Mutational analysis of a minibinder against a PsbP C-terminal domain-containing protein

The target is a PsbP C-terminal domain-containing protein from unclassified Deltaproteobacteria, and the sequence used may represent a single domain.

Target sequence: MLAVVLSLVFTSTQLIAQNDGQPVVNDLLGVTVSPPEGWELVKLPGNDKSIASYRHAESGSQLEVIGTKLINSDMTQVFFDTFHQSLLGADFVEYSAATDTKIGAIDGKQTEYSFEHTGLKLRVVVFSFTKDDSAFLVIGYFEDAKRDTYYESLKSLVDQLKFS

Starting 72-residue minibinder: MSEELERREGETSEERARRMIDDIRRRVEKKMEFNAYVVFGEPVDEEEVAEDITEEDYEVAERLKERFRRLR

A model of the two together, with the target as the first chain:
Amino acid sequence: MLAVVLSLVFTSTQLIAQNDGQPVVNDLLGVTVSPPEGWELVKLPGNDKSIASYRHAESGSQLEVIGTKLINSDMTQVFFDTFHQSLLGADFVEYSAATDTKIGAIDGKQTEYSFEHTGLKLRVVVFSFTKDDSAFLVIGYFEDAKRDTYYESLKSLVDQLKFS
Amino acid sequence: MSEELERREGETSEERARRMIDDIRRRVEKKMEFNAYVVFGEPVDEEEVAEDITEEDYEVAERLKERFRRLR
């Protein structure tokens, strides 16, 4: 029974309604992600590393939780820098220097990036932290002008993370 | 004319913003998948990511890989 159900969770085009409102549990990384109010869980093609992805239908804003097991603590900064370089490679620039923040009781960093093309401005907000033997990134993609509005949902997502 | 971020006929500013967020997030994820593949050996759907990977992307990923190798 269960093996057939798992094979139906293909990495692309999963039916969102089956997971609407339900927490996402990742046993490998020991994390449970609760959906922010008003956001839809989505399955994005081509990214098996995403623990959970959410979309706000009206604004098109998106939130994502990514994580990986660390081979050792030295891998942590390389993992964060790999994502940093991925943003730079997609033509983002740093908007602000990384600042210290809290993810519940966990110390982490918050960094922001901006993108602008032909009058359209985007903002990306990244929380980065470690817990046990795992590293996590929690990311919000917003239109720049709406960053402050939807940042609250990103922070709620971050604050409601549960670790096991 | 290859500007996928340009306004399309009949598209509102709100529709453009939604499409741009989708396009940019996809681009970031493809870059991340490629970088993770090169740096950490993580599996990748090479057909989906190879289309958008530039020579500079390869150079950046190789530098990250060398940095990781030196830390081990």

The site comprises a helical stretch from Asp74 to Ala90, a strand surface including Gln62, Glu64 and Tyr141, and loops around Lys49 and Thr118. All structures and binding effects come from in silico modelling, not measurement. Each step mutates the parent, the best binder so far, which is replaced only when outperformed.

Step 1. R18A leaves predicted affinity essentially unchanged. In binder helix 1, Arg18 hydrogen-bonds to the backbone of target Glu58 but lies near the like-charged Arg55. Alanine gives up both the bond and the repulsion, which may cancel.

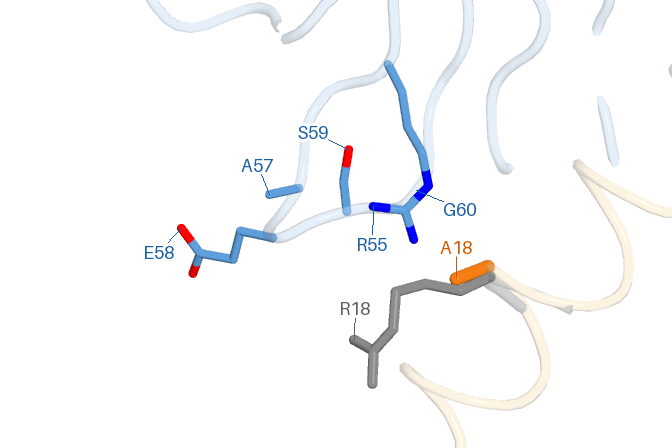
R18A near target Arg55, Glu58 and Ser59, with the old side chain gray, the new one orange and target residues blue. Each close-up shows one of several predicted models, with close polar atoms joined by dashes; the description keeps to bonds found in a majority of the models.

Step 2. N35F+F40Y+V60T ranks level with the parent. In helix 1, Phe35 trades a hydrogen bond to target Ser86 for packing along Thr82, Gln85 and Ser86, while Tyr40 trades packing against target Phe79 for a bond to its backbone. Thr60, in helix 3, still meets target Gln85. Opposing effects could be hidden here.

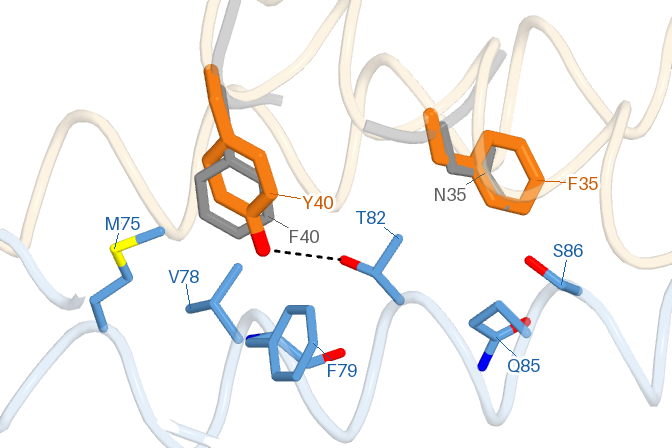
F40Y and N35F with target Met75, Phe79, Thr82 and Ser86.

Step 3. E6S+R25V+L64Q underperforms in silico. Arg25 of helix 1 reaches target Leu44, Gln62 and Tyr141, whereas the shorter valine loses Gln62. In helix 3, Gln64 hydrogen-bonds to target Asp81 but abandons Thr82 and Gln85. Binder Glu6 had little contact to lose, so reduced packing at the other two positions is the likelier cause.

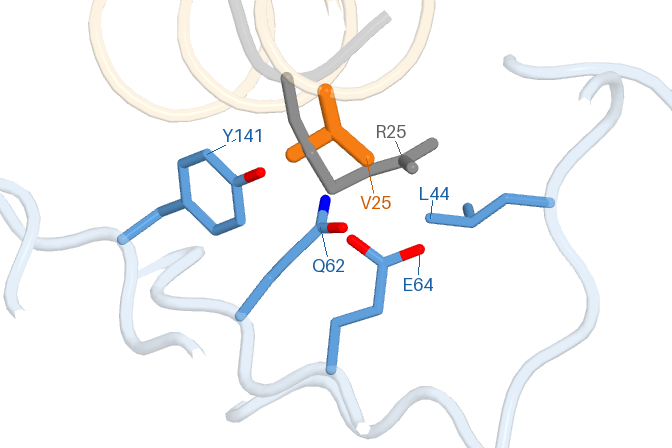
R25V with target Leu44, Gln62 and Tyr141.

Step 4. With E6A+V39A+R67H, predicted affinity falls sharply. Arg67 of helix 3 forms a salt bridge with target Asp81, while the shorter, mostly neutral histidine only rests against Val78. Binder Glu6 and Val39 were marginal contacts, which points to the lost ion pair, although it is not tested alone.

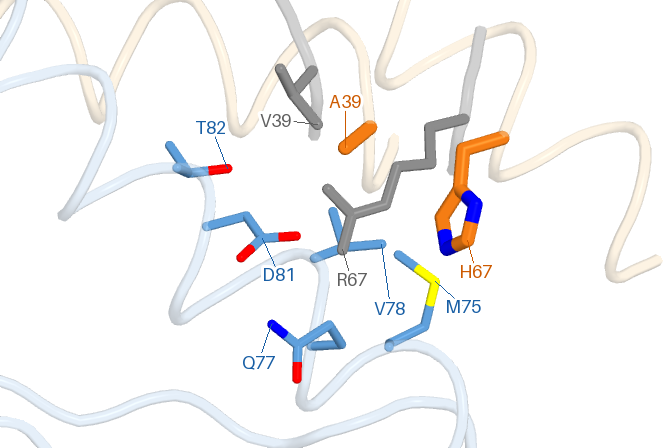
R67H and V39A with target Val78, Asp81 and Thr82.

Step 5. N35F alone is superior by the score and becomes the parent. The ring again lies along target Thr82, Gln85 and Ser86, and covering this polar helical surface appears to be worth more than the asparagine's hydrogen bond. By inference, F40Y, V60T or both offset this gain in step 2.

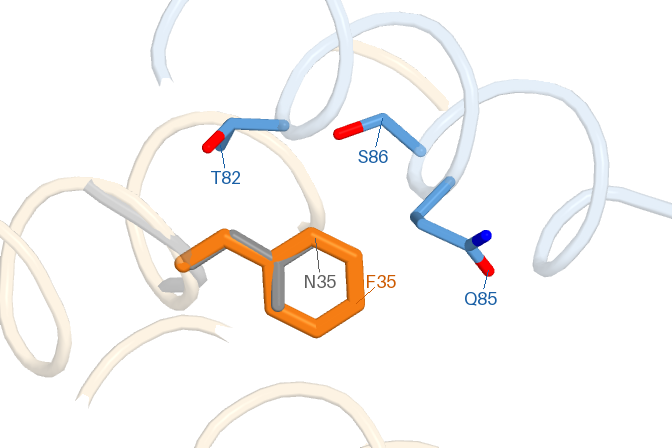
N35F with target Thr82, Gln85 and Ser86.

Step 6. The modelled interaction gets weaker with R18Y+M20W+D22N, all in helix 1. Tyr18 bonds to target Arg55 in place of the Glu58 backbone, Trp20 meets target Leu120 much as methionine did, and Asn22 loses a hydrogen bond to target Gln62. Binder Arg16 also loses bonds to the His117–Thr118 region of the target, suggesting that the added bulk disturbs this end of the helix.

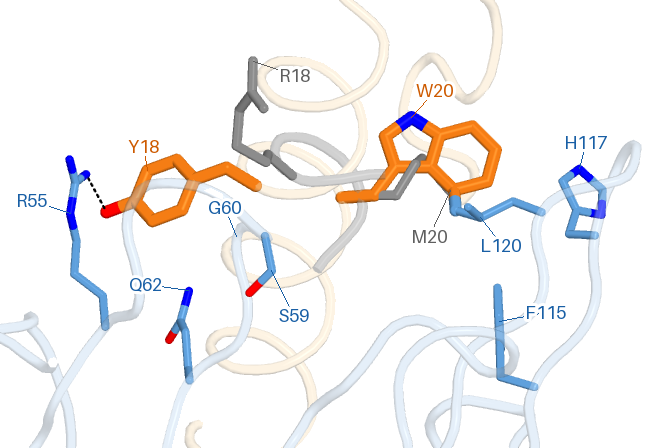
R18Y and M20W with target Arg55, Gly60 and Leu120.

Step 7. I21V+R25K+K31Q ranks far lower. Ile21 of helix 1 fits against target Gly60, Gln62 and Phe142, but the smaller valine reaches only Tyr141. Lys25 keeps target Gln62 and Tyr141, losing Leu44 and adding Ser53 and Glu64, and Gln31 retains the lysine's contacts. Poorer filling at binder position 21 is a plausible but unisolated cause.

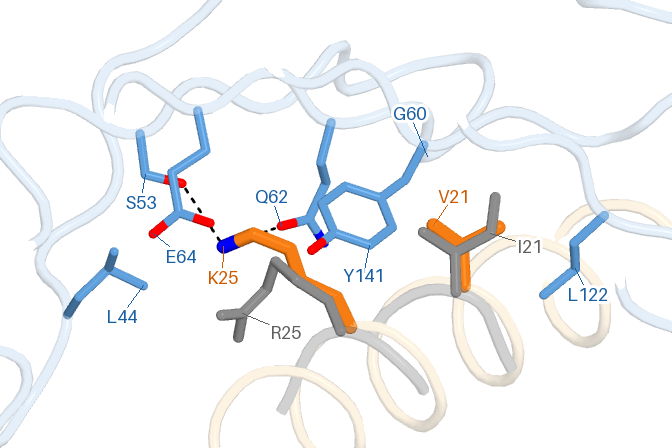
R25K and I21V with target Gly60, Gln62, Glu64 and Tyr141.

Step 8. L71T makes no appreciable difference to the score. Leucine and threonine both touch target Asp74 from the end of helix 3, so this peripheral position seems not to need a large hydrophobic group.

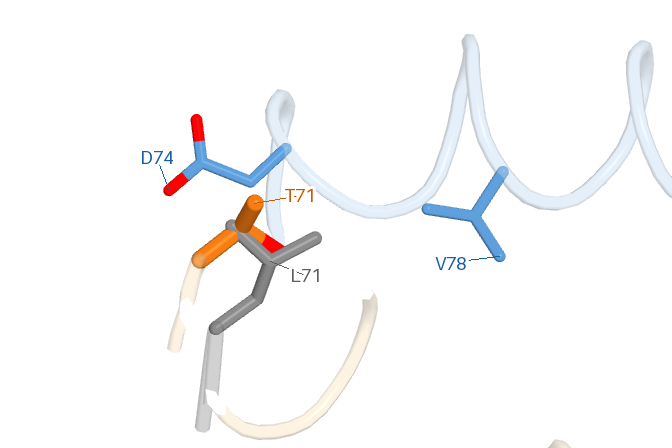
L71T with target Asp74 and Val78.

Step 9. Predicted affinity rises with D22R+E29M+F68W, and all three mutations are carried forward. In helix 3, Phe68 contacted only target Met75, whereas the larger tryptophan also covers Ile71, Asn72, Asp74 and Val78. In helix 1, Met29 gives up a bond to target Asn47 but removes a negative charge beside Glu64, which now pairs with binder Arg25. Arg22 loses the bond to target Gln62. Broader packing and relieved repulsion may both contribute.

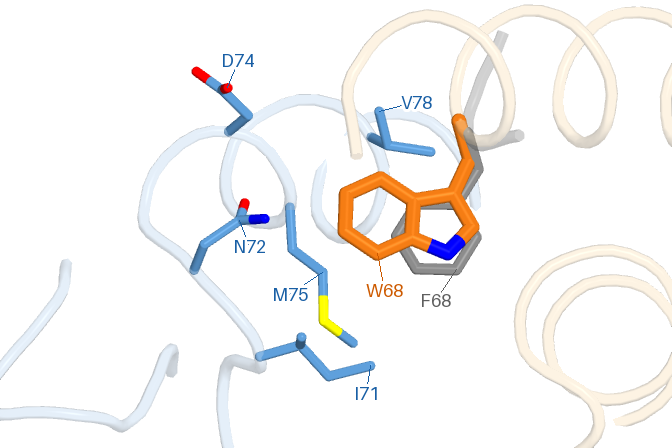
F68W with target Ile71, Asn72, Asp74, Met75 and Val78.

Step 10. E42R+L64H+L71R is markedly inferior by the score. In a binder loop, Arg42 loses the glutamate's hydrogen bond to target Thr68 and puts positive charge beside Lys49. His64 shifts from target Thr82 and Gln85 to Val78 and Asp81, resembling Gln64 in step 3. Either change could be costly, and a new salt bridge from binder Arg71 to target Asp74 does not compensate.

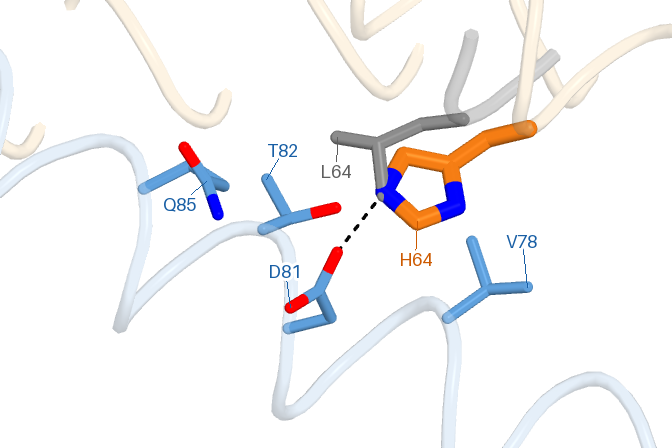
L64H with target Val78, Asp81, Thr82 and Gln85.

Step 11. R25M performs on a par with the parent in silico. Methionine forfeits the salt bridge to target Glu64 but preserves packing with Leu44, Gln62 and Tyr141. Reach therefore seems to matter more than charge here, consistent with the short valine of step 3.

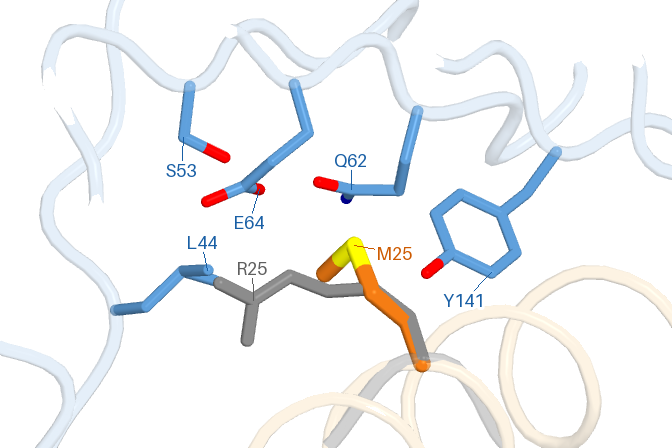
R25M with target Leu44, Gln62, Glu64 and Tyr141.

Step 12. E33A+F35M+L71D neither raises nor lowers the ranking appreciably. Ala33 of helix 1 gains contact with target Lys49, and Asp71 loses touch with target Asp74. Met35 covers the same target residues as phenylalanine, suggesting that a sizeable nonpolar group need not be aromatic there.

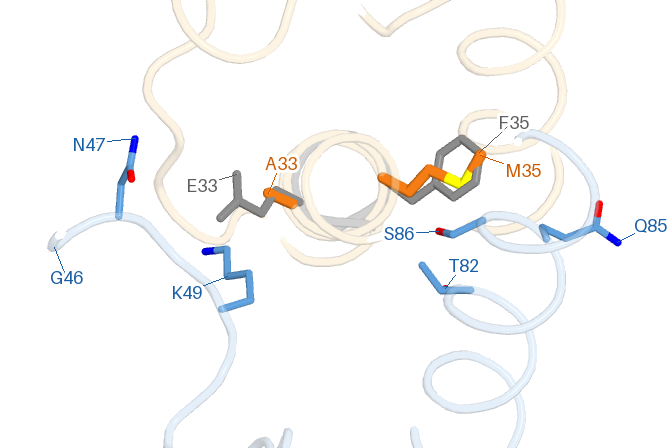
F35M and E33A with target Lys49, Thr82, Gln85 and Ser86.

Step 13. M20V+I24L+E33A outperforms the parent in silico and replaces it. In helix 1, Val20 keeps target Leu120 but releases Phe115 and His117, while Leu24 keeps target Phe92 and Phe115 but releases Leu122. Ala33 again meets target Lys49, and binder Glu6 gains a hydrogen bond to target Thr118. A better fit against the hydrophobic patch is possible, but the contacts do not clearly explain the gain.

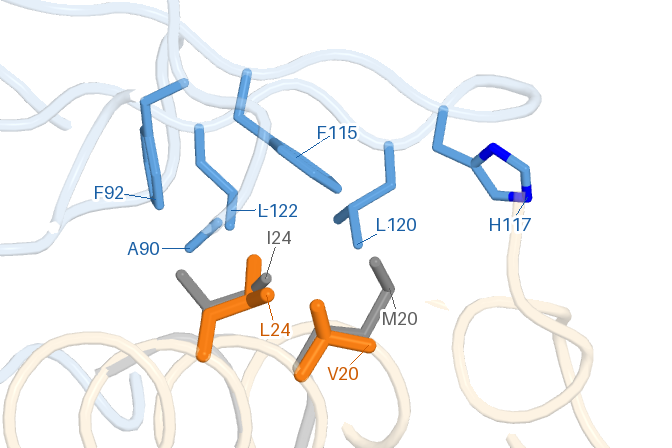
I24L and M20V with target Phe92, Phe115, Leu120 and Leu122.

Step 14. R16I+D45S+D57N ranks lower. From helix 1, Arg16 hydrogen-bonds to the backbone of target His117 and Thr118 and to the Thr118 side chain, none of which isoleucine can do. Binder Glu6 also loses Thr118. Because binder Asp45 and Asp57 only graze the target, release of this loop is the probable cause.

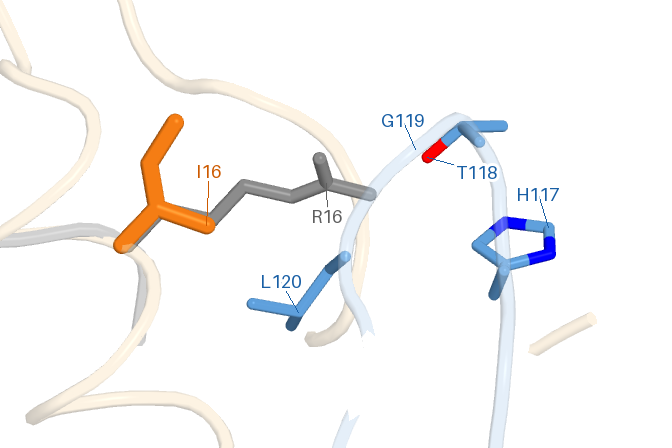
R16I with target His117, Thr118 and Leu120.

Step 15. With S2D+E6V+S13R, the modelled interaction holds steady. In the binder's N-terminal loop, Asp2 remains peripheral and Val6 loses the hydrogen bonds to target His117 and Thr118. Arg13 of helix 1 gains a salt bridge to target Glu143, though near the like-charged Lys146. These changes may balance, or each may matter little.

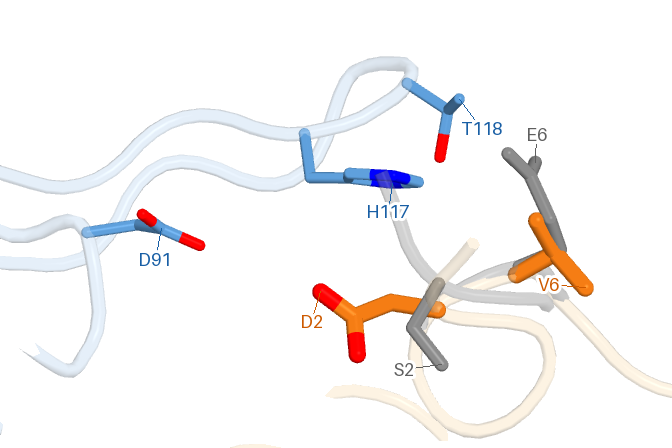
E6V and S2D with target His117 and Thr118.

Step 16. E6V+R63E+R72Q scores about the same as the parent. Binder positions 63 and 72 have little or no target contact before or after. Val6 loses the same bonds, now without Arg13 to compensate, so the Glu6 bonds appear dispensable.

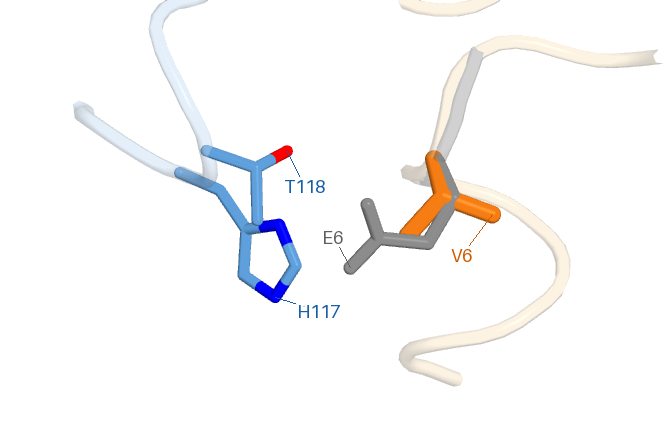
E6V with target His117 and Thr118.

Step 17. S13R+A36N+R63E has no clear effect on predicted affinity. Arg13 again pairs with target Glu143, Asn36 of helix 1 reaches target Phe79, and Glu63 stays clear of the interface. Binder Arg25 and Ala33 lose contacts with target Asp48, Glu64 and Lys49, possibly offsetting the additions.

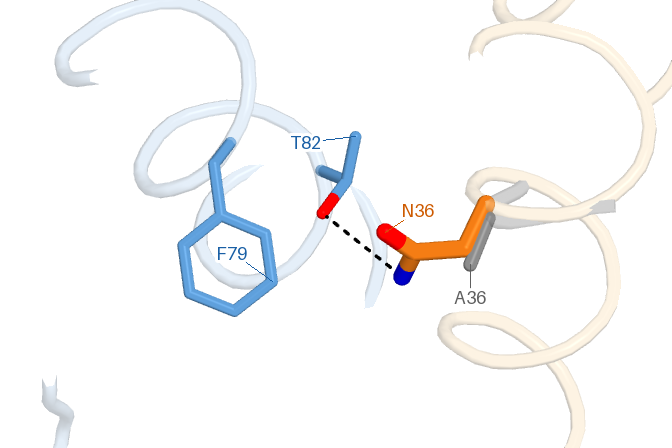
A36N with target Phe79 and Thr82.

The best design is that of step 13, carrying M20V+D22R+I24L+E29M+E33A+N35F+F68W. It ranks far higher than the starting design, and its interface is predicted with confidence.

Final sequence: MSEELERREGETSEERARRVIRDLRRRVMKKMAFFAYVVFGEPVDEEEVAEDITEEDYEVAERLKERWRRLR

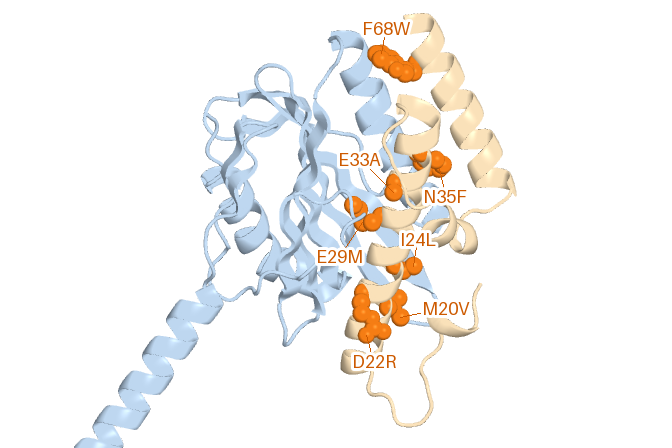
The final complex, with the target pale blue, the binder pale orange and side chains that differ from the start as orange spheres.

The predictions favor a binder that lays nonpolar side chains along the target's helix and strands. On helix 1, these are Ile21 against target Gly60 and Phe142, Leu24 against Phe92 and Phe115, and the untested Val28 and Met32 around target Phe83. A sizeable nonpolar residue at binder position 35, over target Thr82 to Ser86, is the only gain shown by a single mutation. Position 25 suits a long side chain, arginine or methionine, and position 29 an uncharged one near target Glu64. On helix 3, the favored residues are leucine at 64 and a broad aromatic at 68, beside target Met75.

The polar anchors favored, all inferred from combined mutations, are binder Arg16 at the target's Thr118 loop, binder Arg67 at target Asp81 and binder Glu42 at target Lys49 and Thr68. The modelling argues against removing these, shortening binder residues 21 or 25, making position 64 polar, or placing positive charge beside target Lys49. Binder positions 6, 18, 63 and 71 appear more tolerant, and added salt bridges to target Asp74 or Glu143 come with no predicted benefit in the combinations tried.